Scientist: What surface does this binder cover?

Colleague: A patch of strands, loops and helices on the cell envelope biogenesis protein TolA from Sphingomonadaceae, with nonpolar side chains among basic ones. The binder has 63 residues and two helices. The structures here are models, so every binding effect is a prediction.

Scientist: The target sequence is: MSRLKVFRTSIGFHDAYVAAPSRKAALKAWGTGTDLFARGAAEQVTEEAAMTEPLAHPGKVFKRSRGSAEDHLAAAAPIAKNGRARPSPRAKAKAIPRPSRESLSRAEEERDACRQSLDAEIAALEKERASLDRSIARQRATARRTVETLERAVKKERDTYDKAMEKWRSA

The starting binder is: SSREEERQRLLREYALLMDTNYDFYENLEKKIASGNASEEDRAEARELVEDYAVFQEIYNLLR

This is the structural model for those sequences.
Amino acid sequence: MSRLKVFRTSIGFHDAYVAAPSRKAALKAWGTGTDLFARGAAEQVTEEAAMTEPLAHPGKVFKRSRGSAEDHLAAAAPIAKNGRARPSPRAKAKAIPRPSRESLSRAEEERDACRQSLDAEIAALEKERASLDRSIARQRATARRTVETLERAVKKERDTYDKAMEKWRSA
Amino acid sequence: SSREEERQRLLREYALLMDTNYDFYENLEKKIASGNASEEDRAEARELVEDYAVFQEIYNLLR
């Protein structure tokens, strides 16, 4: 038996609870394809009292009231920027179309594609630079050894010359 | 201030409620449009529209 968790999200003026083995299963049970967890609209429930009923009926959605429209309006009134009485909510009972996300999504896709391309170009350049650094290090080591050998040879020849000059002077 | 911080917190909460409520409304409207909706689905869609309007009113009072 899969371990069951309890999740909740808001649907209207209700909290909708469901016992499910995963977040994906909870989203399916609520009837949405939107990742409500990523949005912060859904969460896992840890309060034992709230979990009992959903766990007894896995996959079933249980709705619990969050208060009435009037309760929510009353709670907001003391904090309202404008203290004026509010109009009736029922006067606005027509769906308002959500603005299209198309332009924003296109801009996001272009940004992401460009970022990916630039990151790949930089990564390739970094790899080439590392290869060149290794080649330079090898050449420097070889040059050092060669110069050290020649320096020893110069020392020997200088010693020989100095001795010859001393012999010539005493002669 | 403390009052301004609470007002901003509530604005964020009701904006999230509006977004989530509209998502559920859209899901039901697709079902209705496709001819697969029960009468219960239609009633719920009407309720979601009404609830959304209330959340929007609260948001407007707070902003």
């Amino acid at each position: 038996m899969s371990r069951l968790k309890v999740f909740r999200t808001s649907i209207g003026f209700h909290d909708a609870y469901v016992a499910a083995p995963s977040r994906k299963a909870a989203l399916k049970a609520w009837g949405t394809g939107t990742d409500l967890f990523a949005r912060g609209a859904a969460e896992q429930v840890t309060e034992e009292a709230a979990m009992t009923e959903p766990l007894a009926h896995p996959g079933k959605v249980f709705k619990r009231s969050r208060g009435s429209a009037e309760d929510h309006l009353a709670a907001a009134a003391p904090i309202a920027k404008n203290g004026r009485a509010r109009p009736s909510p029922r006067a606005k009972a027509k769906a308002i179309p959500r603005p299209s996300r198309e332009s924003l999504s296109r801009a996001e896709e272009e940004r992401d594609a460009c970022r990916q391309s630039l990151d790949a170009e930089i990564a390739a350049l970094e790899k080439e630079r590392a290869s060149l650094d290794r080649s330079i290090a090898r050449q420097r080591a070889t040059a050092r050894r060669t110069v050290e050998t020649l320096e020893r040879a110069v020392k020997k020849e200088r010693d020989t010359y100095d001795k010859a000059m001393e012999k010539w002077r005493s002669a | 201030s403390s009052r301004e911080e609470e007002r901003q917190r509530l604005l964020r909460e009701y904006a999230l409620l509006m977004d989530t409520n509209y998502d559920f409304y859209e899901n039901l409207e697709k079902k209705i449009a496709s001819g697969n909706a029960s009468e219960e689905d239609r009633a719920e869609a009407r309720e979601l529209v009404e609830d959304y309007a209330v959340f929007q009113e609260i948001y407007n009072l707070l902003r």

Each variant is compared with the baseline, the best design so far. Quick sanity check on Leu17→Tyr/Leu61→Met: gain, loss, or wash?

Colleague: A predicted gain, so both carry forward. On the first helix, Tyr17 settles against target Ser10 and Arg66, which leucine only grazed, and hydrogen bonds to the arginine. On the second, Met61 keeps a backbone hydrogen bond to target Lys81 and reaches Ala77 and Ala80. Either mutation could be responsible.

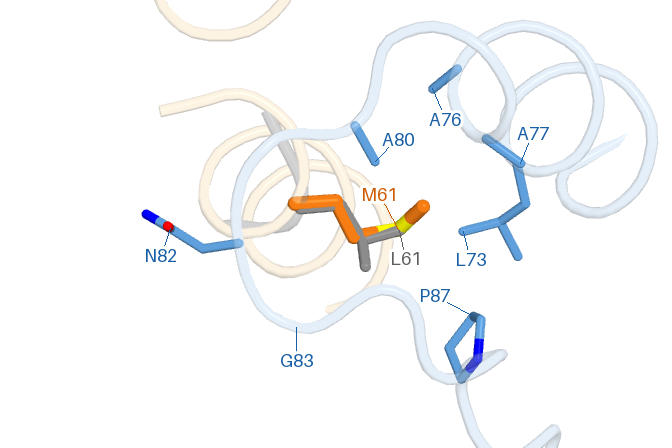
Leu61→Met near target Ala77 and Ala80, with the old side chain gray, the new one orange and target residues blue. The close-ups each come from a single predicted structure, whose polar contacts are dashed; the text counts only contacts that most of the models share.

Scientist: What is the net effect of Asp19→Glu?

Colleague: A predicted gain, and it joins the baseline. Asp19 made a backbone hydrogen bond with target Arg98. Glutamate, one carbon longer, instead lies against target Arg39 and forms a salt bridge, so reach may be what helps.

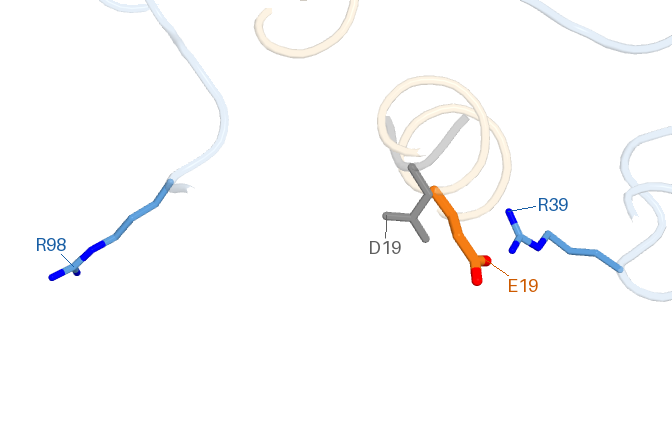
Asp19→Glu with target Arg39 and Arg98.

Scientist: Would it bind better or worse after Leu62→Tyr?

Colleague: Worse, in the model. At the binder's C-terminal end, tyrosine keeps leucine's contact with target Ile79 and adds Ala76. The contacts don't explain the loss.

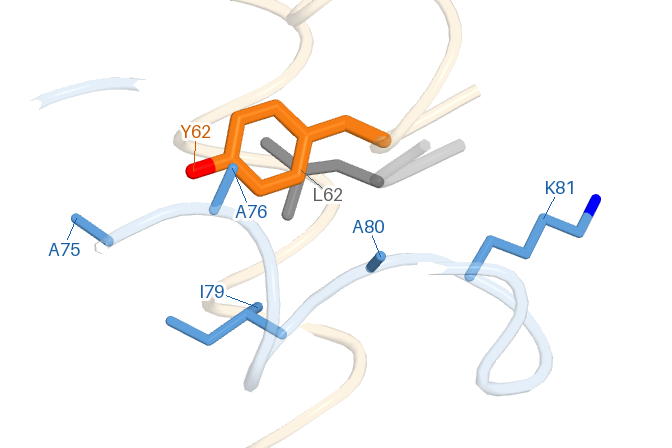
Leu62→Tyr with target Ala76 and Ile79.

Scientist: Predict how Leu16→Trp/Phe24→Thr affects complex formation.

Colleague: It is predicted to be strongly disfavoured, and no reliable binding arrangement emerges. In the baseline, Leu16 rests on target Arg39 and Ala41, while Phe24 sits among target Thr9, Ile11, Trp30, Thr32 and Leu36. Threonine may leave that pocket empty, or tryptophan may crowd its own site.

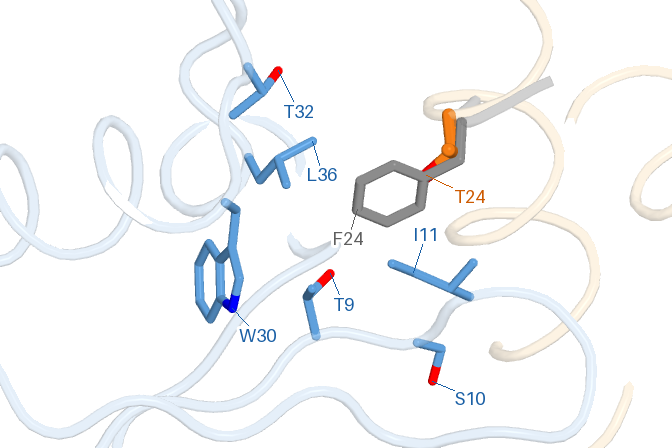
Phe24→Thr with target Ile11, Trp30 and Leu36.

Scientist: Gain, loss, or wash for Phe24→Met/Glu47→Ile?

Colleague: A large predicted loss. Met24 only skims target Trp30, Gly31 and Thr32, and Ile47 loses glutamate's faint contact with target His14. The binder shifts, pulling its Tyr17 off target Ser10 and Arg66. A flexible chain may be a poor substitute for the ring, though position 47 could contribute.

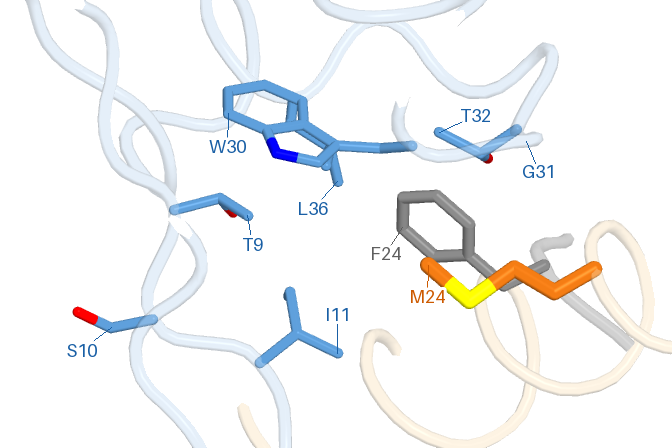
Phe24→Met with target Trp30, Gly31 and Thr32.

Scientist: What does Tyr17→Phe/Tyr52→His do to binding overall?

Colleague: A net loss is expected. Phe17 still lies against target Ser10 and Arg66 but has no hydroxyl to bond with the arginine. His52 picks up target Ile96, where tyrosine had no lasting partner. I suspect the missing hydrogen bond, but it isn't isolated.

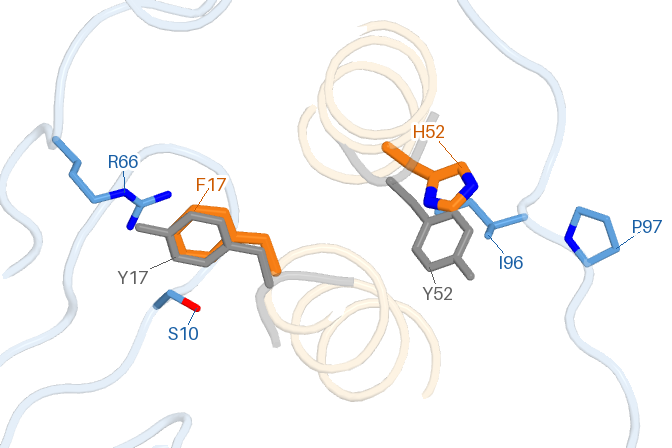
Tyr17→Phe/Tyr52→His with target Ser10, Arg66 and Ile96.

Scientist: Better or worse after Glu19→Asn?

Colleague: Neither; predicted binding is similar, so glutamate stays. Asparagine gives up the salt bridge and only brushes target Arg39, while the binder shifts and its Glu57 meets target Leu73. The bridge appears dispensable, perhaps because the shift compensates.

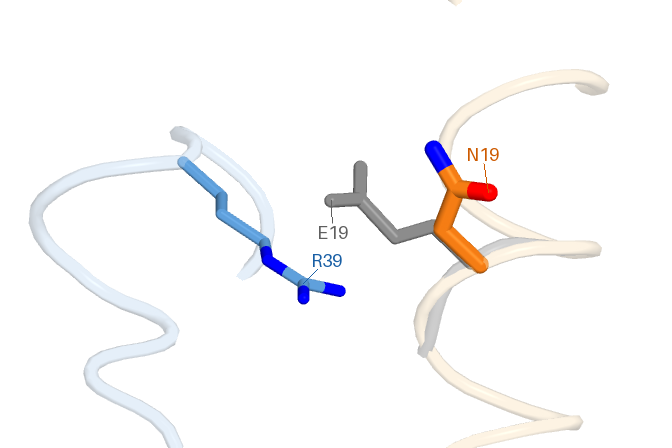
Glu19→Asn near target Arg39, with the old binder overlaid on the new pose.

Scientist: What is the forecast for Phe24→Leu/Asn27→His?

Colleague: Complex formation is predicted to suffer badly. Leu24 keeps target Ile11 and Thr32 but loses Thr9, Trp30 and Leu36. His27 preserves asparagine's hydrogen bond to the target Gly31 backbone and adds contact with Thr32. An underfilled pocket seems the likelier cause.

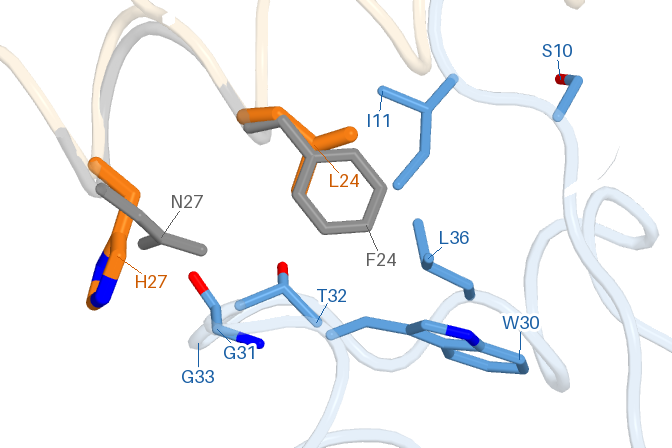
Phe24→Leu/Asn27→His with target Ile11, Trp30, Gly31 and Thr32.

Scientist: Quick check on Asn21→Lys/Ile58→Tyr: gain, loss, or wash?

Colleague: A large predicted loss, with no dependable placement of the binder. Asn21 was just within reach of target Gly12, and Ile58 nestled against His72 and Leu73 on a target helix. Either longer side chain might not fit.

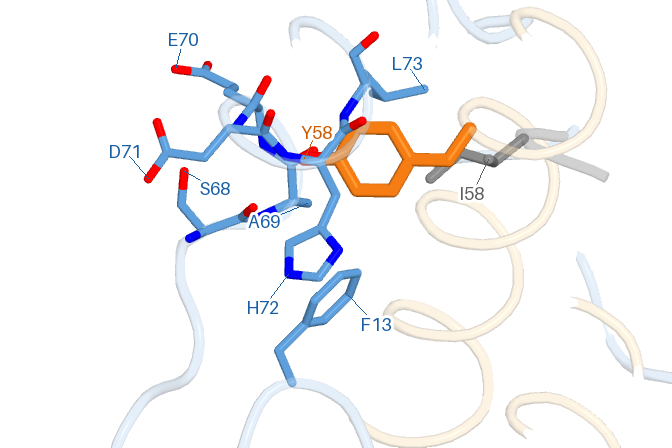
Ile58→Tyr near target His72 and Leu73, with the variant overlaid on the earlier pose.

Scientist: What is the net effect of Leu16→Val/Ala53→Gly?

Colleague: A predicted loss. The shorter Val16 holds target Ala41 but no longer reaches Arg39. Position 53 has no persistent target contact either way, but glycine tends to destabilize helices, so both could cost something.

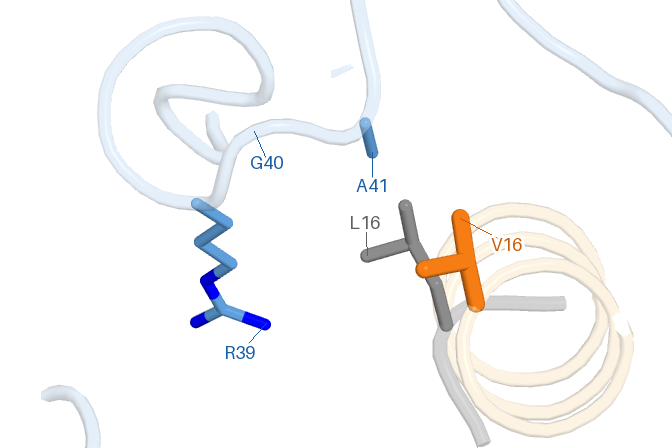
Leu16→Val with target Arg39 and Ala41.

Scientist: Would Glu19→Asp/Met61→Arg bind better or worse?

Colleague: Worse, by prediction. Asp19 trades the salt bridge with target Arg39 for its old backbone bond to Arg98, reversing an earlier gain. Arg61 keeps the backbone bond to target Lys81 but loses methionine's contacts with Ala76, Ala77, Ala80 and Ala85. That alanine surface probably prefers a nonpolar partner.

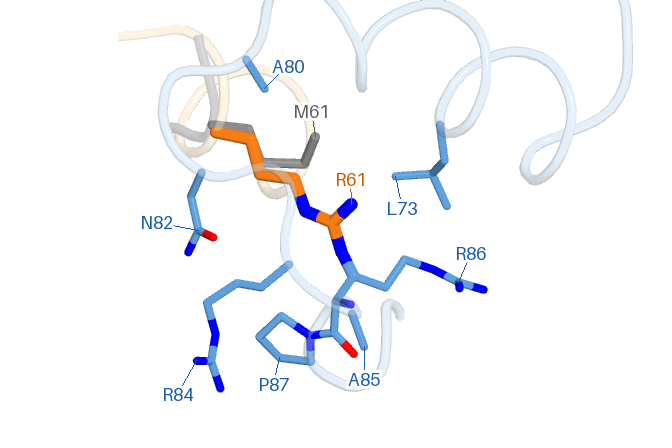
Met61→Arg with target Ala80 and Ala85.

Scientist: How would Asn27→His/Phe55→Thr affect the complex?

Colleague: Its formation is predicted to be strongly disfavoured. His27 again keeps the bond to target Gly31. Phe55 covered target Gly12 and Phe13, whereas threonine hardly reaches Phe13. A broad ring plausibly suits the exposed backbone at a glycine, though histidine isn't cleared of blame.

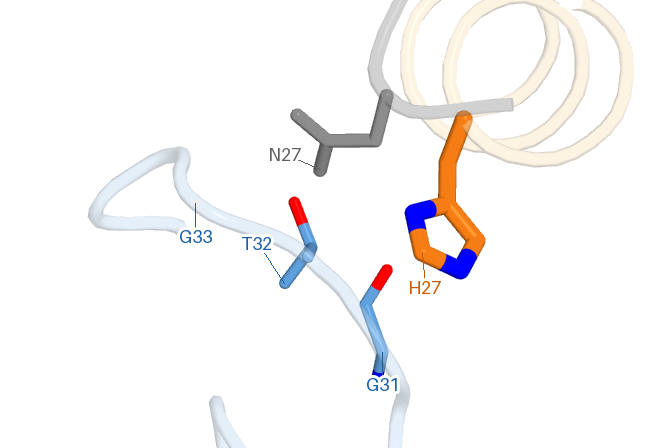
Asn27→His with target Gly31 and Thr32.

Scientist: Is Ile58→Met/Leu62→Ile a gain, a loss, or a wash?

Colleague: A large loss in the model. Met58 still meets target His72 and Leu73, but Ile62 has only a glancing hold on Ile79. The binder shifts, and its Tyr17 loses the bond to target Arg66. Side-chain shape seems to matter even among nonpolar residues.

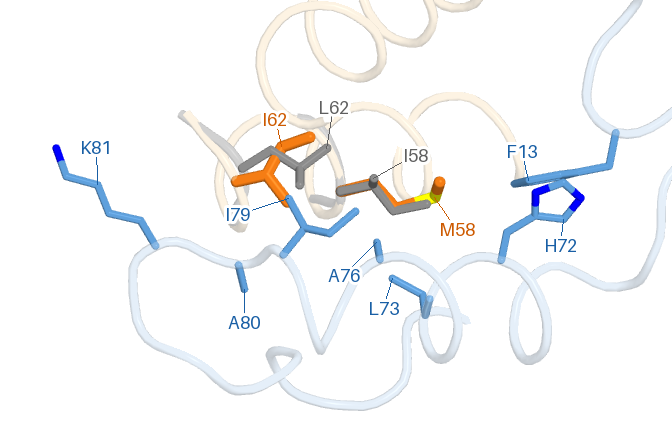
Ile58→Met/Leu62→Ile with target His72, Leu73 and Ile79.

Scientist: And the net effect of Glu44→Thr/Ile58→Met?

Colleague: A large predicted loss. Thr44, on the second helix, cannot form glutamate's salt bridge with target Lys63. Met58 keeps its partners, but binder Val54 slips off target Leu73. Methionine at 58 is common to this variant and the previous one, which makes it suspect without proving anything.

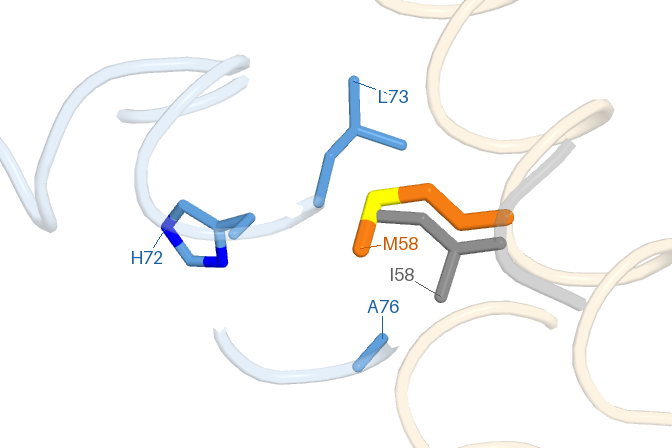
Ile58→Met with target His72 and Leu73.

Scientist: Better or worse with Phe24→Tyr?

Colleague: Predicted to be worse. Of the ring's target partners, only Ile11 remains. This mutation stands alone, so the added hydroxyl is the cause, probably because the largely nonpolar pocket accommodates it poorly.

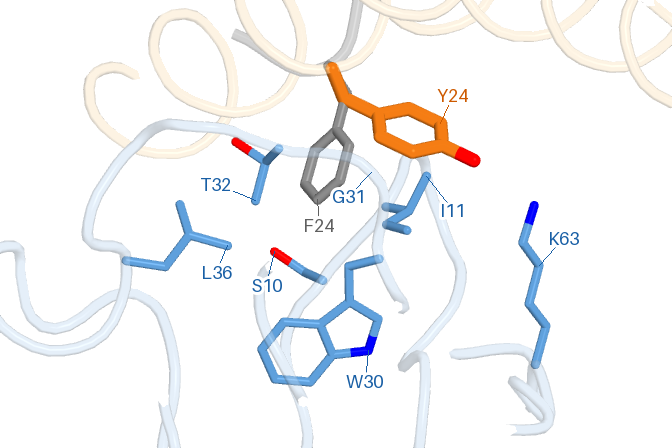
Phe24→Tyr with target Ile11, Trp30 and Leu36.

Scientist: Predict the outcome of Tyr52→Ile/Glu57→Phe.

Colleague: Complex formation should be about unaffected, so neither is kept. Position 52 stays without a regular partner. Phe57 exchanges glutamate's contact with target Pro87 for Leu73, Arg86 and Ser88, but binder Val54 loses Leu73. The changes may cancel.

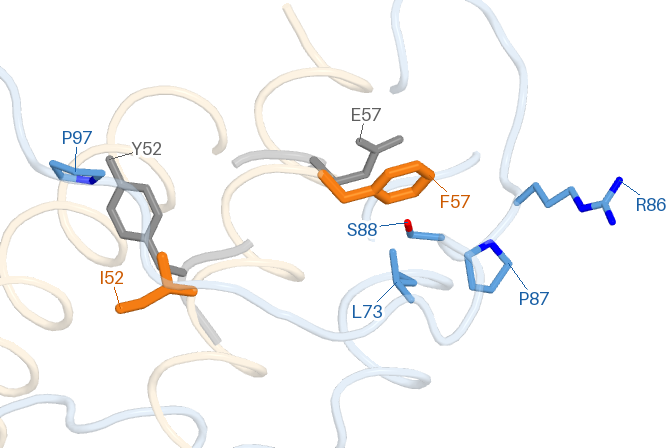
Tyr52→Ile/Glu57→Phe with target Leu73, Arg86 and Ser88.

Scientist: Sanity check on Asp23→Ile/Val49→Ala: gain, loss, or wash?

Colleague: A predicted gain, and both enter the baseline. Ile23 gives up a salt bridge with target Arg39 to lie against Thr34, Leu36 and that same arginine. Binder Thr20 also gains hydrogen bonds to target Ser10. Neither valine nor alanine at 49 engages the target consistently here, so nonpolar contact beside binder Phe24 is the likelier explanation, though it isn't isolated.

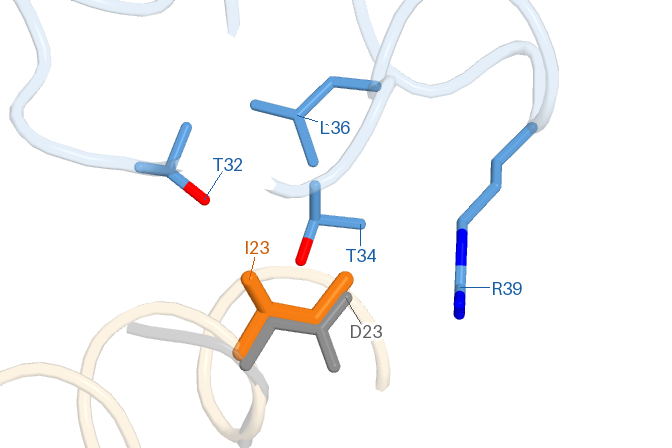
Asp23→Ile with target Thr34, Leu36 and Arg39, the old binder overlaid on the new pose.

Scientist: What is the net effect of Val54→Thr?

Colleague: Essentially none is predicted, so valine stays. Threonine has a similar branched shape, keeps target Phe13, Ala69 and Leu73, and adds a hydrogen bond to Arg90. That bond may merely repay the cost of partly burying a hydroxyl.

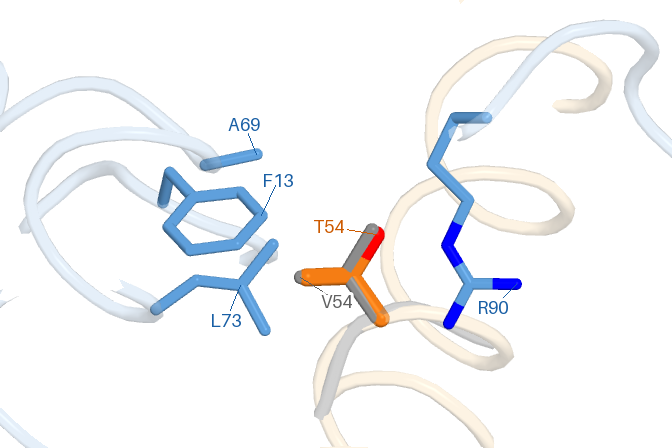
Val54→Thr with target Phe13, Ala69, Leu73 and Arg90, the old binder overlaid on the new pose.

Scientist: Would it bind better or worse after Leu48→Ile/Ile58→Val?

Colleague: Far worse, in the model. Ile48 still contacts target Ile11, and Val58 still contacts His72 and Leu73, but binder Thr20 loses its bonds to target Ser10. Subtle changes in shape may alter how the helices sit, though the contacts don't fully explain so large a drop.

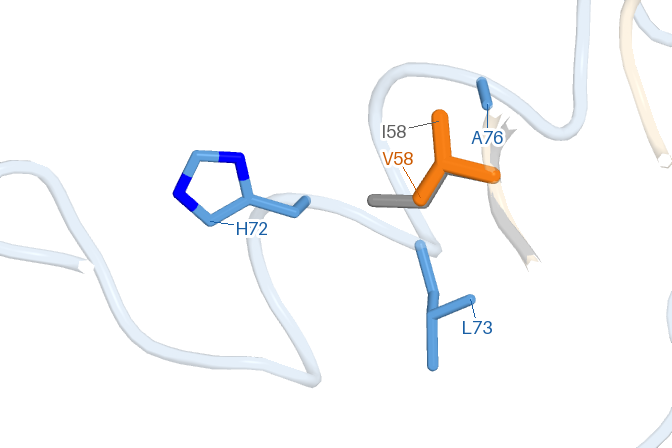
Ile58→Val with target His72 and Leu73, the old binder overlaid on the new pose.

Scientist: Which design comes out best?

Colleague: The one carrying Leu17→Tyr/Asp19→Glu/Asp23→Ile/Val49→Ala/Leu61→Met. It is predicted to bind far better than the start, with a confidently modelled interface.

Its sequence is: SSREEERQRLLREYALYMETNYIFYENLEKKIASGNASEEDRAEARELAEDYAVFQEIYNMLR

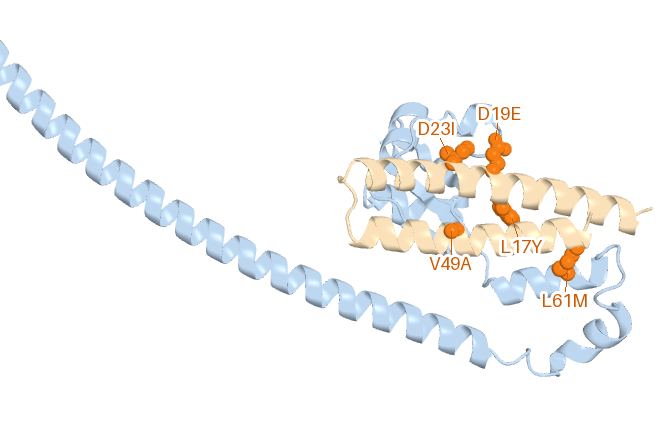
The final complex, with the target pale blue, the binder pale orange and side chains that differ from the start as orange spheres.

Scientist: So what does this target want from a binder?

Colleague: The predictions favour phenylalanine at binder position 24, filling the pocket around target Ile11, Trp30 and Leu36, with nonpolar Ile23 beside it. They favour Tyr17 against target Arg66, Leu16 by target Ala41, and glutamate over aspartate at 19, although asparagine does about as well there.

On the second helix, they favour Phe55 over target Gly12 and Phe13, Ile58 against His72 and Leu73, Met61 on the alanine patch, Leu62 against Ile79, and Glu44 paired with Lys63. Much of that evidence comes from paired mutations, so individual credit is uncertain. Binder positions 54 and 57 look more tolerant.

The models argue against shrinking Phe24 or adding a hydroxyl to it, reshaping Ile58 or Leu62, and assuming that an extra contact or salt bridge must improve binding.